A tryptophan on a short stretch of helix marks this site on a Rieske (2Fe-2S) protein from Betaproteobacteria. The rest of the surface is mostly loops, with a mix of greasy, aromatic and charged side chains. A helical minibinder of 92 residues was mutated against it in steps, each compared with the best design so far, called the template. All the structures and binding outcomes here came from computation, and none was measured.

Target sequence: MSDDWRQHPDCPASGQRLCRLADVPDGGGHVLAFGDGDKPLRIIVLRSGDCIRAWHNRCPHFGMPLALKDEWLIVKPHESFKCNVHYARFRWQDGVCDDGECVGEALVAIPVTLQGDEILMGDTCAGDQLTG

Starting binder: SELRRRMERLVEEFERQAVELLREYLRGRGVEVPEEILRELWRESEPEFSRHWRFLIRRGYSKEEILERIRDAMEHVGEYNLEEVRARVKAQ

At the start, binder helix 2 lay against the target's Phe62, Val85, His86, Gly100 and Glu101. Helix 3 reached from target Tyr87 to the loop carrying Met64, Pro65 and Leu68.

Step 1, Asp72→Thr, came out level in the prediction. The aspartate, on binder helix 3, had hydrogen-bonded to target Tyr87. Threonine gave up that bond but rested against Tyr87 and Asn84, while binder Glu75 met target Trp72. The new packing may have offset the lost bond, and the template stayed as it was.

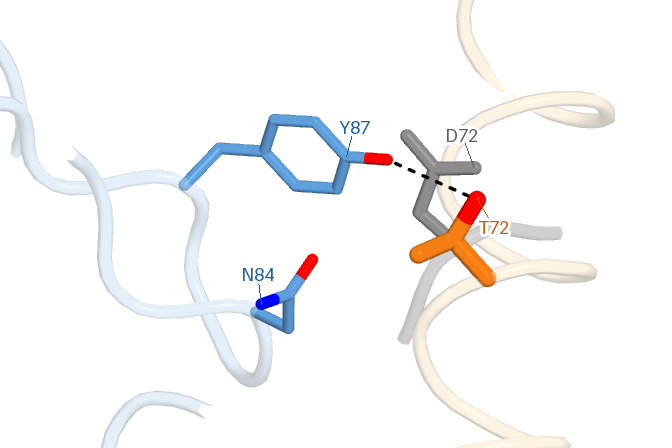
Binder Asp72→Thr, with the old side chain in gray, the new one in orange, and target Asn84 and Tyr87 in blue. Only one of the repeated predictions is pictured each time, with dashes for its possible hydrogen bonds; a bond that most other predictions lack is treated as absent in the text.

Step 2 combined Leu21→Glu, His52→Leu, Arg69→Lys and Ala91→Ser, for a large predicted loss. The variant could not be placed reliably on the target and was dropped. Binder positions 21 and 91 had made no lasting contact, whereas Arg69 had leaned on target Tyr87 and His52 had hydrogen-bonded to target Glu101 and the His86 backbone. Leucine's side chain cannot make those bonds, so it is a plausible suspect, though not a proven one.

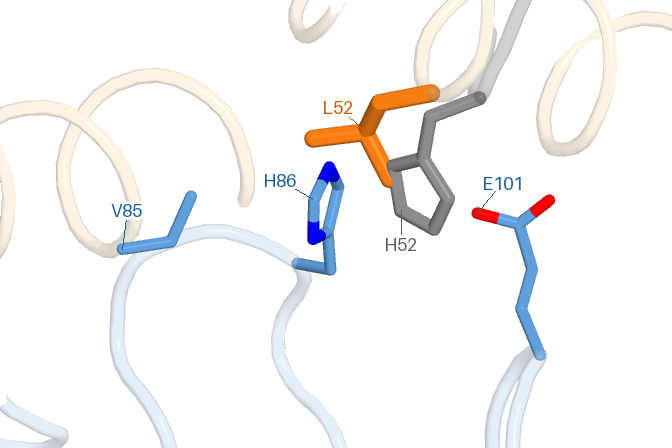
Binder His52→Leu, laid onto the earlier pose, beside target Val85, His86 and Glu101.

In step 3, Tyr61→Trp came out behind in the prediction and was not kept. This binder loop residue went from grazing target Asp99 to grazing Tyr87. Despite new contacts elsewhere, binder Asp72 lost its hold on that tyrosine, and binder His52 lost its bond to target Glu101. The larger ring may have disturbed these polar pairings.

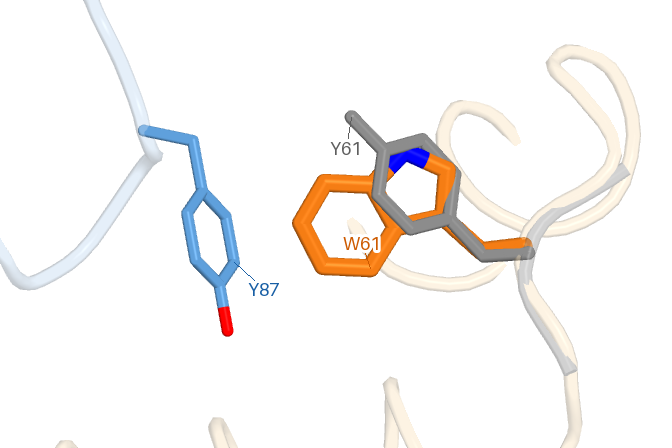
Binder Tyr61→Trp near target Tyr87, with the old binder laid onto the new pose.

Step 4, Glu79→Ile, was predicted to be severely damaging and was discarded. The glutamate on binder helix 3 had lain against target Leu68, seemingly a good neighbour for isoleucine, yet no convincing complex emerged. A side chain that branches close to the backbone may fit poorly here, but the contacts do not explain so large an effect.

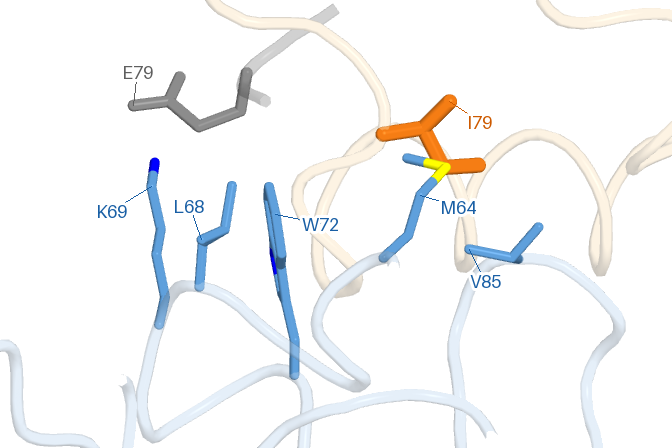
Binder Glu79→Ile, laid onto the earlier pose, with target residues including Leu68, Lys69 and Trp72.

Step 5 made His76→Phe, a predicted gain that became the new template. The histidine on binder helix 3 had hydrogen-bonded to the backbone of target Pro65. Phenylalanine lost that bond and the contact with target Ala67, but stayed against Pro65, Leu68, Asn84 and Val85 and reached Met64 and Trp72. Binder Glu48 also gained a bond to target His86. In such greasy surroundings, broader packing probably outweighed the missing polar contact.

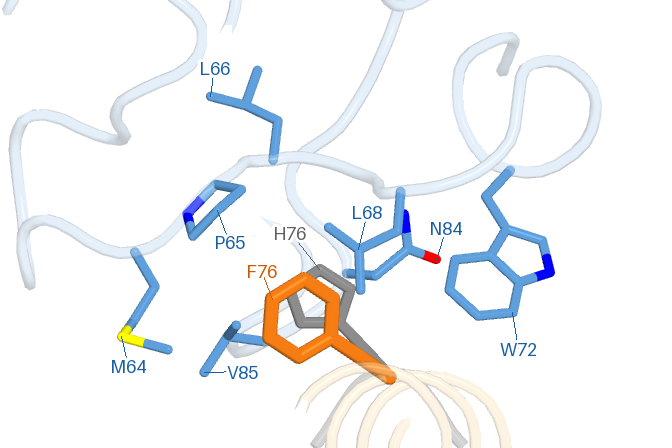
Binder His76→Phe among target residues including Met64, Pro65, Leu68, Trp72 and Val85.

Step 6 paired His52→Gly with Arg69→Val and fell far behind in the prediction, leaving the template unchanged. No dependable pose was found. Glycine removed the binder ring that had engaged target His86 and Glu101, while valine removed an arginine that lay on target Tyr87 and formed a salt bridge with Asp99. Either could have mattered, as could glycine's tendency to loosen a helix.

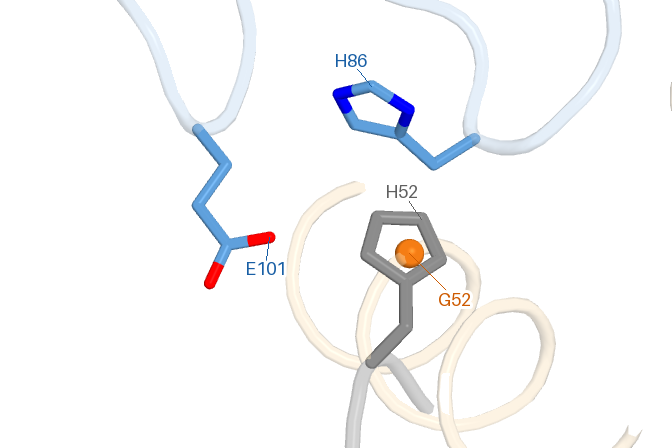
Binder His52→Gly beside target His86 and Glu101.

Step 7 brought Phe49→Met, Arg51→Glu, Tyr61→Arg and Glu75→Phe, with essentially no predicted change. On binder helix 2, Met49 only brushed target Val85, and the charge reversal at 51 broke a salt bridge to target Glu101. However, the new Arg61 paired with target Asp99, and binder Tyr25 joined position 75 against target Trp72. Gains and losses may have cancelled, and none of the mutations was carried forward.

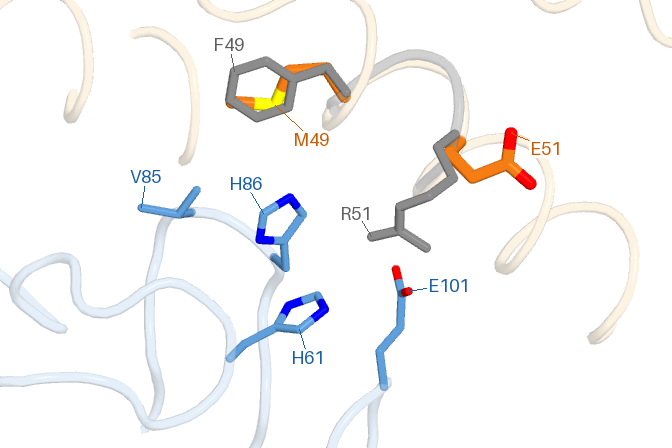
Binder Arg51→Glu and Phe49→Met with target His61, Val85, His86 and Glu101.

Step 8, Phe76→Gln, gave a predicted loss, so phenylalanine stayed. Glutamine hydrogen-bonded to the target backbone at Pro65, Leu66 and Leu68, but no longer packed against Met64, Pro65 or Asn84. Binder Glu48 also let go of target His86. Extra hydrogen bonds apparently could not replace a ring in this pocket, perhaps because polar groups must shed water to make them.

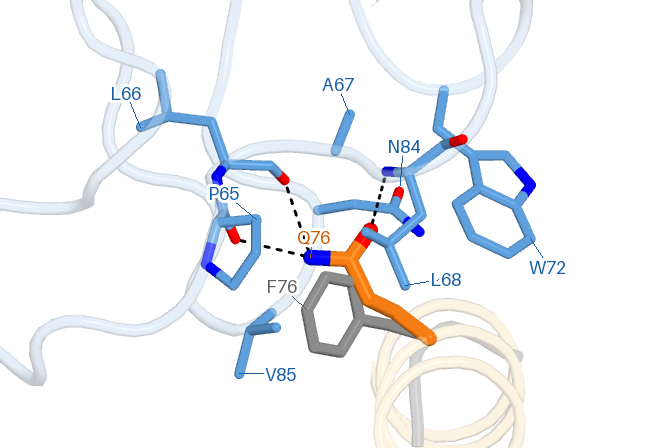
Binder Phe76→Gln with target Pro65 through Leu68, Trp72, Asn84 and Val85.

In step 9, Glu48→Asp, Tyr61→Leu, Phe76→His and Tyr80→Glu were together predicted to be highly damaging. The variant found no reliable placement and was set aside. A charge replaced the binder tyrosine that had covered target Met64, Pro65 and Leu68, and the acid reaching target His86 was shortened. Those seem likelier causes than histidine at 76, which the starting design had accommodated.

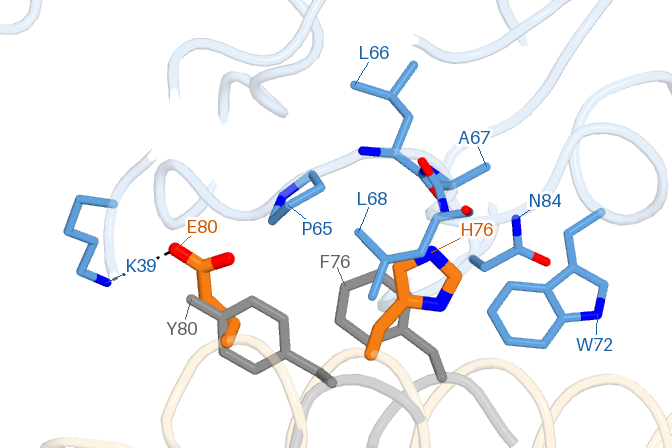
Binder Phe76→His and Tyr80→Glu with target residues including Lys39, Pro65, Leu68 and Trp72.

Step 10 introduced Ser45→Tyr, Phe76→His, Val77→Ile and Glu83→Lys, and came out ahead in the prediction. Previously idle binder positions now reached the target: Tyr45 lay against Phe62 and Met64, Ile77 against Met64, and Lys83 hydrogen-bonded to the Asp36 backbone. Binder His76 recovered its bond to target Pro65, although binder Glu48 and His52 lost theirs to target His86. Better coverage around Met64 may have helped, but no mutation can be credited alone. All four entered the template.

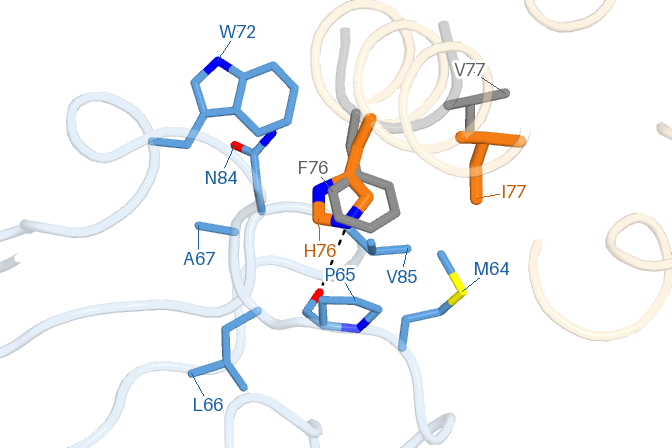
Binder Phe76→His and Val77→Ile with target residues including Met64, Pro65, Trp72 and Val85.

Step 11, Tyr61→Leu with Glu75→Asn, was predicted to be advantageous, and both were kept. Neither residue at binder position 61 held a steady contact, while Asn75 settled against target Trp72, which the glutamate had only skimmed. Binder Tyr25 also met that tryptophan, and binder Glu48 regained its bond to target His86, though a few helix 3 contacts faded. A neutral amide may suit the tryptophan's ring better than an acid, but the leucine could have contributed indirectly.

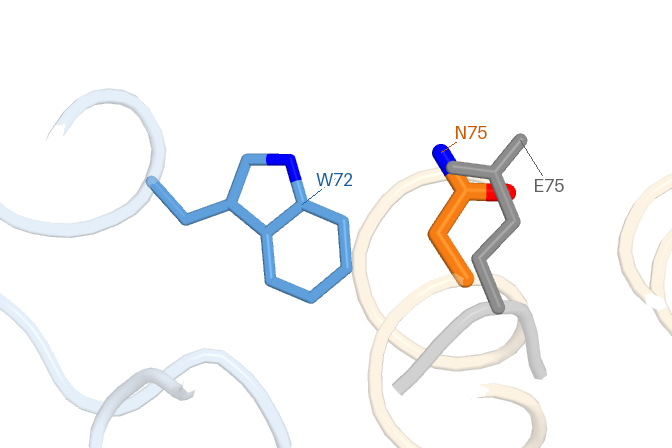
Binder Glu75→Asn next to target Trp72.

Step 12 tried Tyr25→Phe and Phe49→Asn, at a large predicted loss. On binder helix 1, Phe25 still touched target Trp72 but lacked the hydroxyl for bonding to Lys69. Asn49 left target Val85, and binder Ile77 slipped off target Met64. A new salt bridge from binder Glu79 to target Lys69 apparently could not compensate, and the pair was dropped.

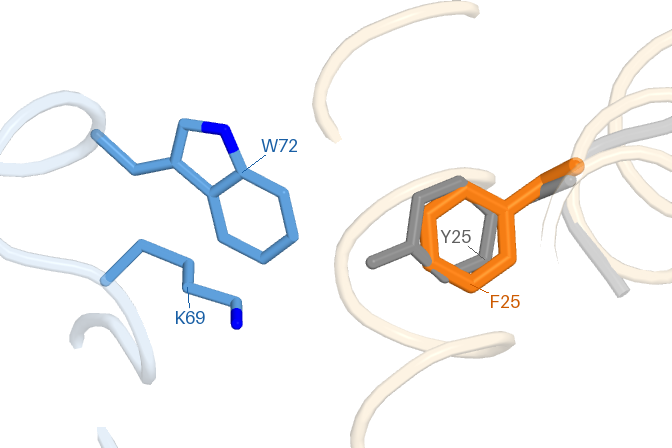
Binder Tyr25→Phe beside target Lys69 and Trp72.

With Asp72→Glu and Glu79→Ser, step 13 came out far behind in the prediction and was not adopted. The longer acid at binder position 72 kept a salt bridge to target Lys82 but lost both its hydrogen bond and its packing with Tyr87. Ser79 touched target Trp72 but no longer Leu68, and binder Tyr25 lost its bond to target Lys69. Side-chain length may matter at both mutated positions.

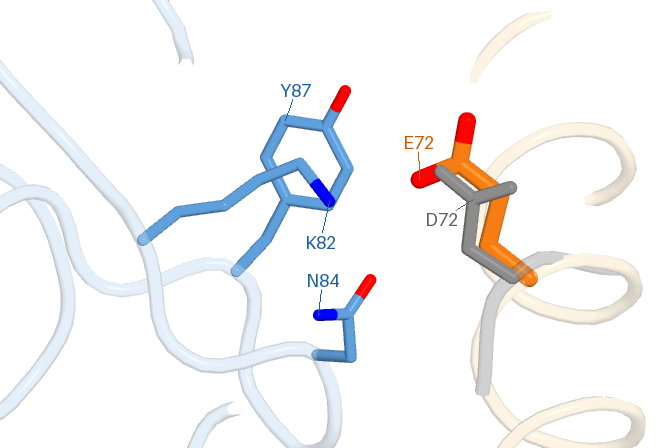
Binder Asp72→Glu with target Lys82, Asn84 and Tyr87.

Step 14 made Arg59→Gln, Asn75→His, Ile77→Leu and Tyr80→His, and the predicted loss was steep. Both new histidines kept their predecessors' packing partners. However, neutral Gln59 gave up a salt bridge to target Asp99, Leu77 scarcely reached target Met64, and binder Asp72 lost its bond to target Tyr87. These scattered losses may have added up, and the template stood.

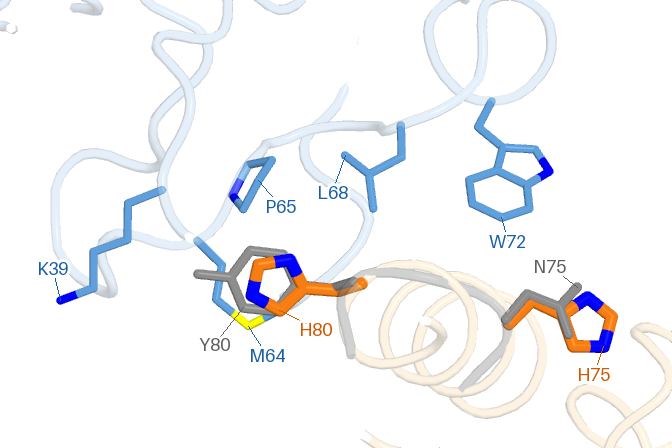
Binder Tyr80→His and Asn75→His with target Lys39, Met64, Pro65, Leu68 and Trp72.

In step 15, Phe49→Leu, Arg51→Ile, Phe55→Pro and Tyr80→Phe were predicted to be very damaging as a set. No trustworthy complex remained, and none was retained. Binder Arg51 and Phe55 had both engaged target Glu101, by charge and by packing respectively. Isoleucine cannot form a salt bridge, and proline, lacking a backbone amide hydrogen, may have distorted helix 2.

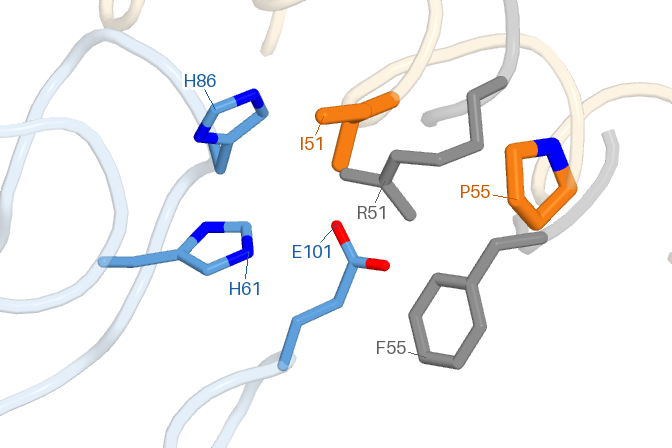
Binder Arg51→Ile and Phe55→Pro, laid onto the earlier pose, near target His61, His86 and Glu101.

Step 16, Tyr25→Glu plus His76→Tyr, landed far behind the template in the prediction and was discarded. Tyr76 looked comfortable, keeping the backbone bond to target Pro65 while reaching Met64, Trp72 and Val85. Glu25, however, lost target Lys69 and Trp72, and binder Glu48 and Ile77 lost contacts too. The cause could have been the missing ring at 25, knock-on effects of a bulkier one at 76, or both.

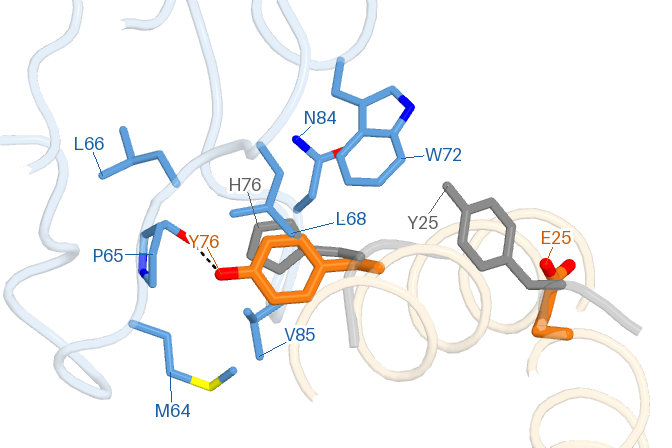
Binder His76→Tyr and Tyr25→Glu with target residues including Met64, Pro65, Leu68 and Trp72.

Step 17 coupled Tyr25→Arg with Ala73→Gln, for a predicted loss. Arginine still lay against target Trp72, but put a positive charge beside target Lys69, where tyrosine had offered a hydrogen bond. That repulsion may have outweighed a new bond from binder Gln73 to the backbone of target Val85. Neither mutation was kept.

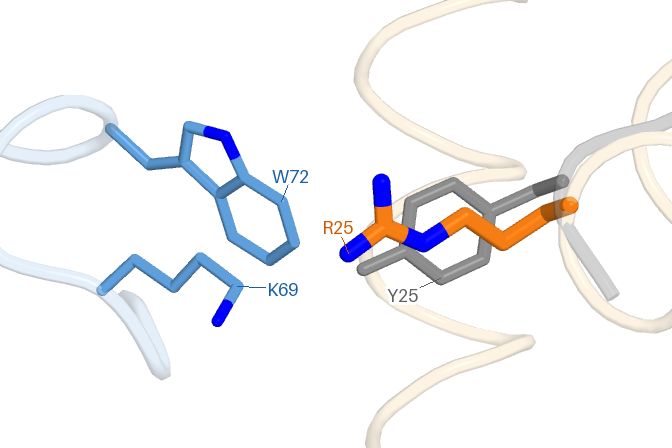
Binder Tyr25→Arg beside target Lys69 and Trp72.

Step 18 combined Glu48→Val, Arg51→His, His52→Ser and Glu79→Asp, and was dropped after a heavy predicted loss. The variant had no well-defined position on the target. The first three mutations replaced the helix 2 side chains that bonded to target His86 and Glu101, while the fourth shortened the one lying on target Leu68 and Trp72. Dismantling the polar cluster is a plausible explanation, though it was not tested separately.

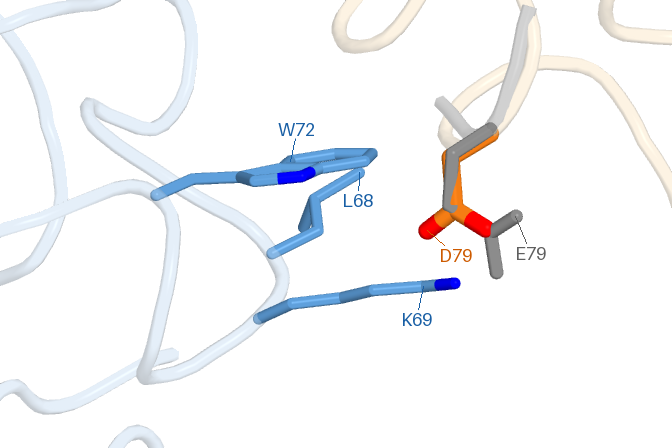
Binder Glu79→Asp, laid onto the earlier pose, with target Leu68, Lys69 and Trp72.

In step 19, Glu48→Asp and His52→Leu came out far behind in the prediction, and the template stayed. The binder shifted, so that both positions left target His86. Asp48 only grazed target Arg58 and Phe62, while Leu52 rested on Phe62. The salt bridge from binder Arg51 to target Glu101 and the bond from binder Asp72 to target Tyr87 also disappeared, suggesting that the original pair helped hold the whole interface in register.

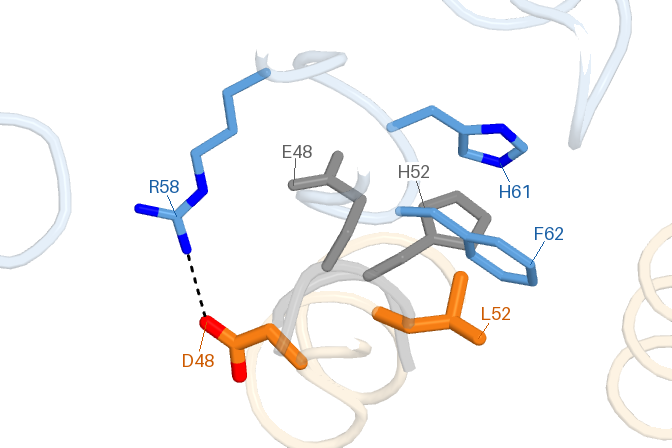
Binder Glu48→Asp and His52→Leu near target Arg58, His61 and Phe62, with the old binder laid onto the new pose.

The best design overall was the template from step 11, which came out far ahead of the start in the prediction and had a confidently modelled interface. It carried Ser45→Tyr, Tyr61→Leu, Glu75→Asn, Val77→Ile and Glu83→Lys, with position 76 back at histidine.

Final binder: SELRRRMERLVEEFERQAVELLREYLRGRGVEVPEEILRELWREYEPEFSRHWRFLIRRGLSKEEILERIRDAMNHIGEYNLKEVRARVKAQ

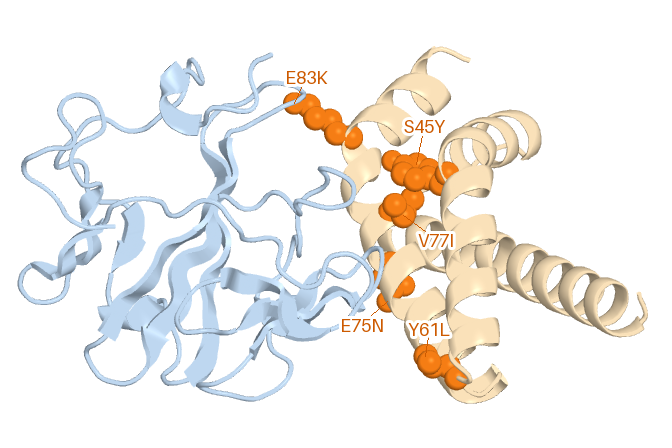
The final complex, with the target in pale blue, the binder in pale orange, and side chains that differ from the start as orange spheres.

The predictions favored a binder that covered the target's greasy patch of Phe62, Met64, Pro65 and Leu68, here with Tyr45, Ile77, Tyr80 and a ring at 76. In single mutations at 76, phenylalanine beat both histidine and glutamine, although histidine served in the best combination. Nearby, the favored design set Phe49 against target Val85, Tyr25 and Asn75 against target Trp72, and Lys83 by the backbone of target Asp36. Binder position 79 strongly preferred glutamate to isoleucine.

On the polar side, the predictions favored matching both charge and reach: binder Glu48 and His52 at target His86, His52 and Arg51 at target Glu101, Arg59 at target Asp99, and Asp72 at target Lys82 and Tyr87. Most of that evidence came from grouped mutations, so individual roles remain inferences, but every variant that replaced His52 fell far behind. The predictions also argued against tryptophan at binder position 61 and, less directly, against a charge at 25 or 80, a small polar residue at 49, shorter side chains at 48 or 79, and proline in helix 2.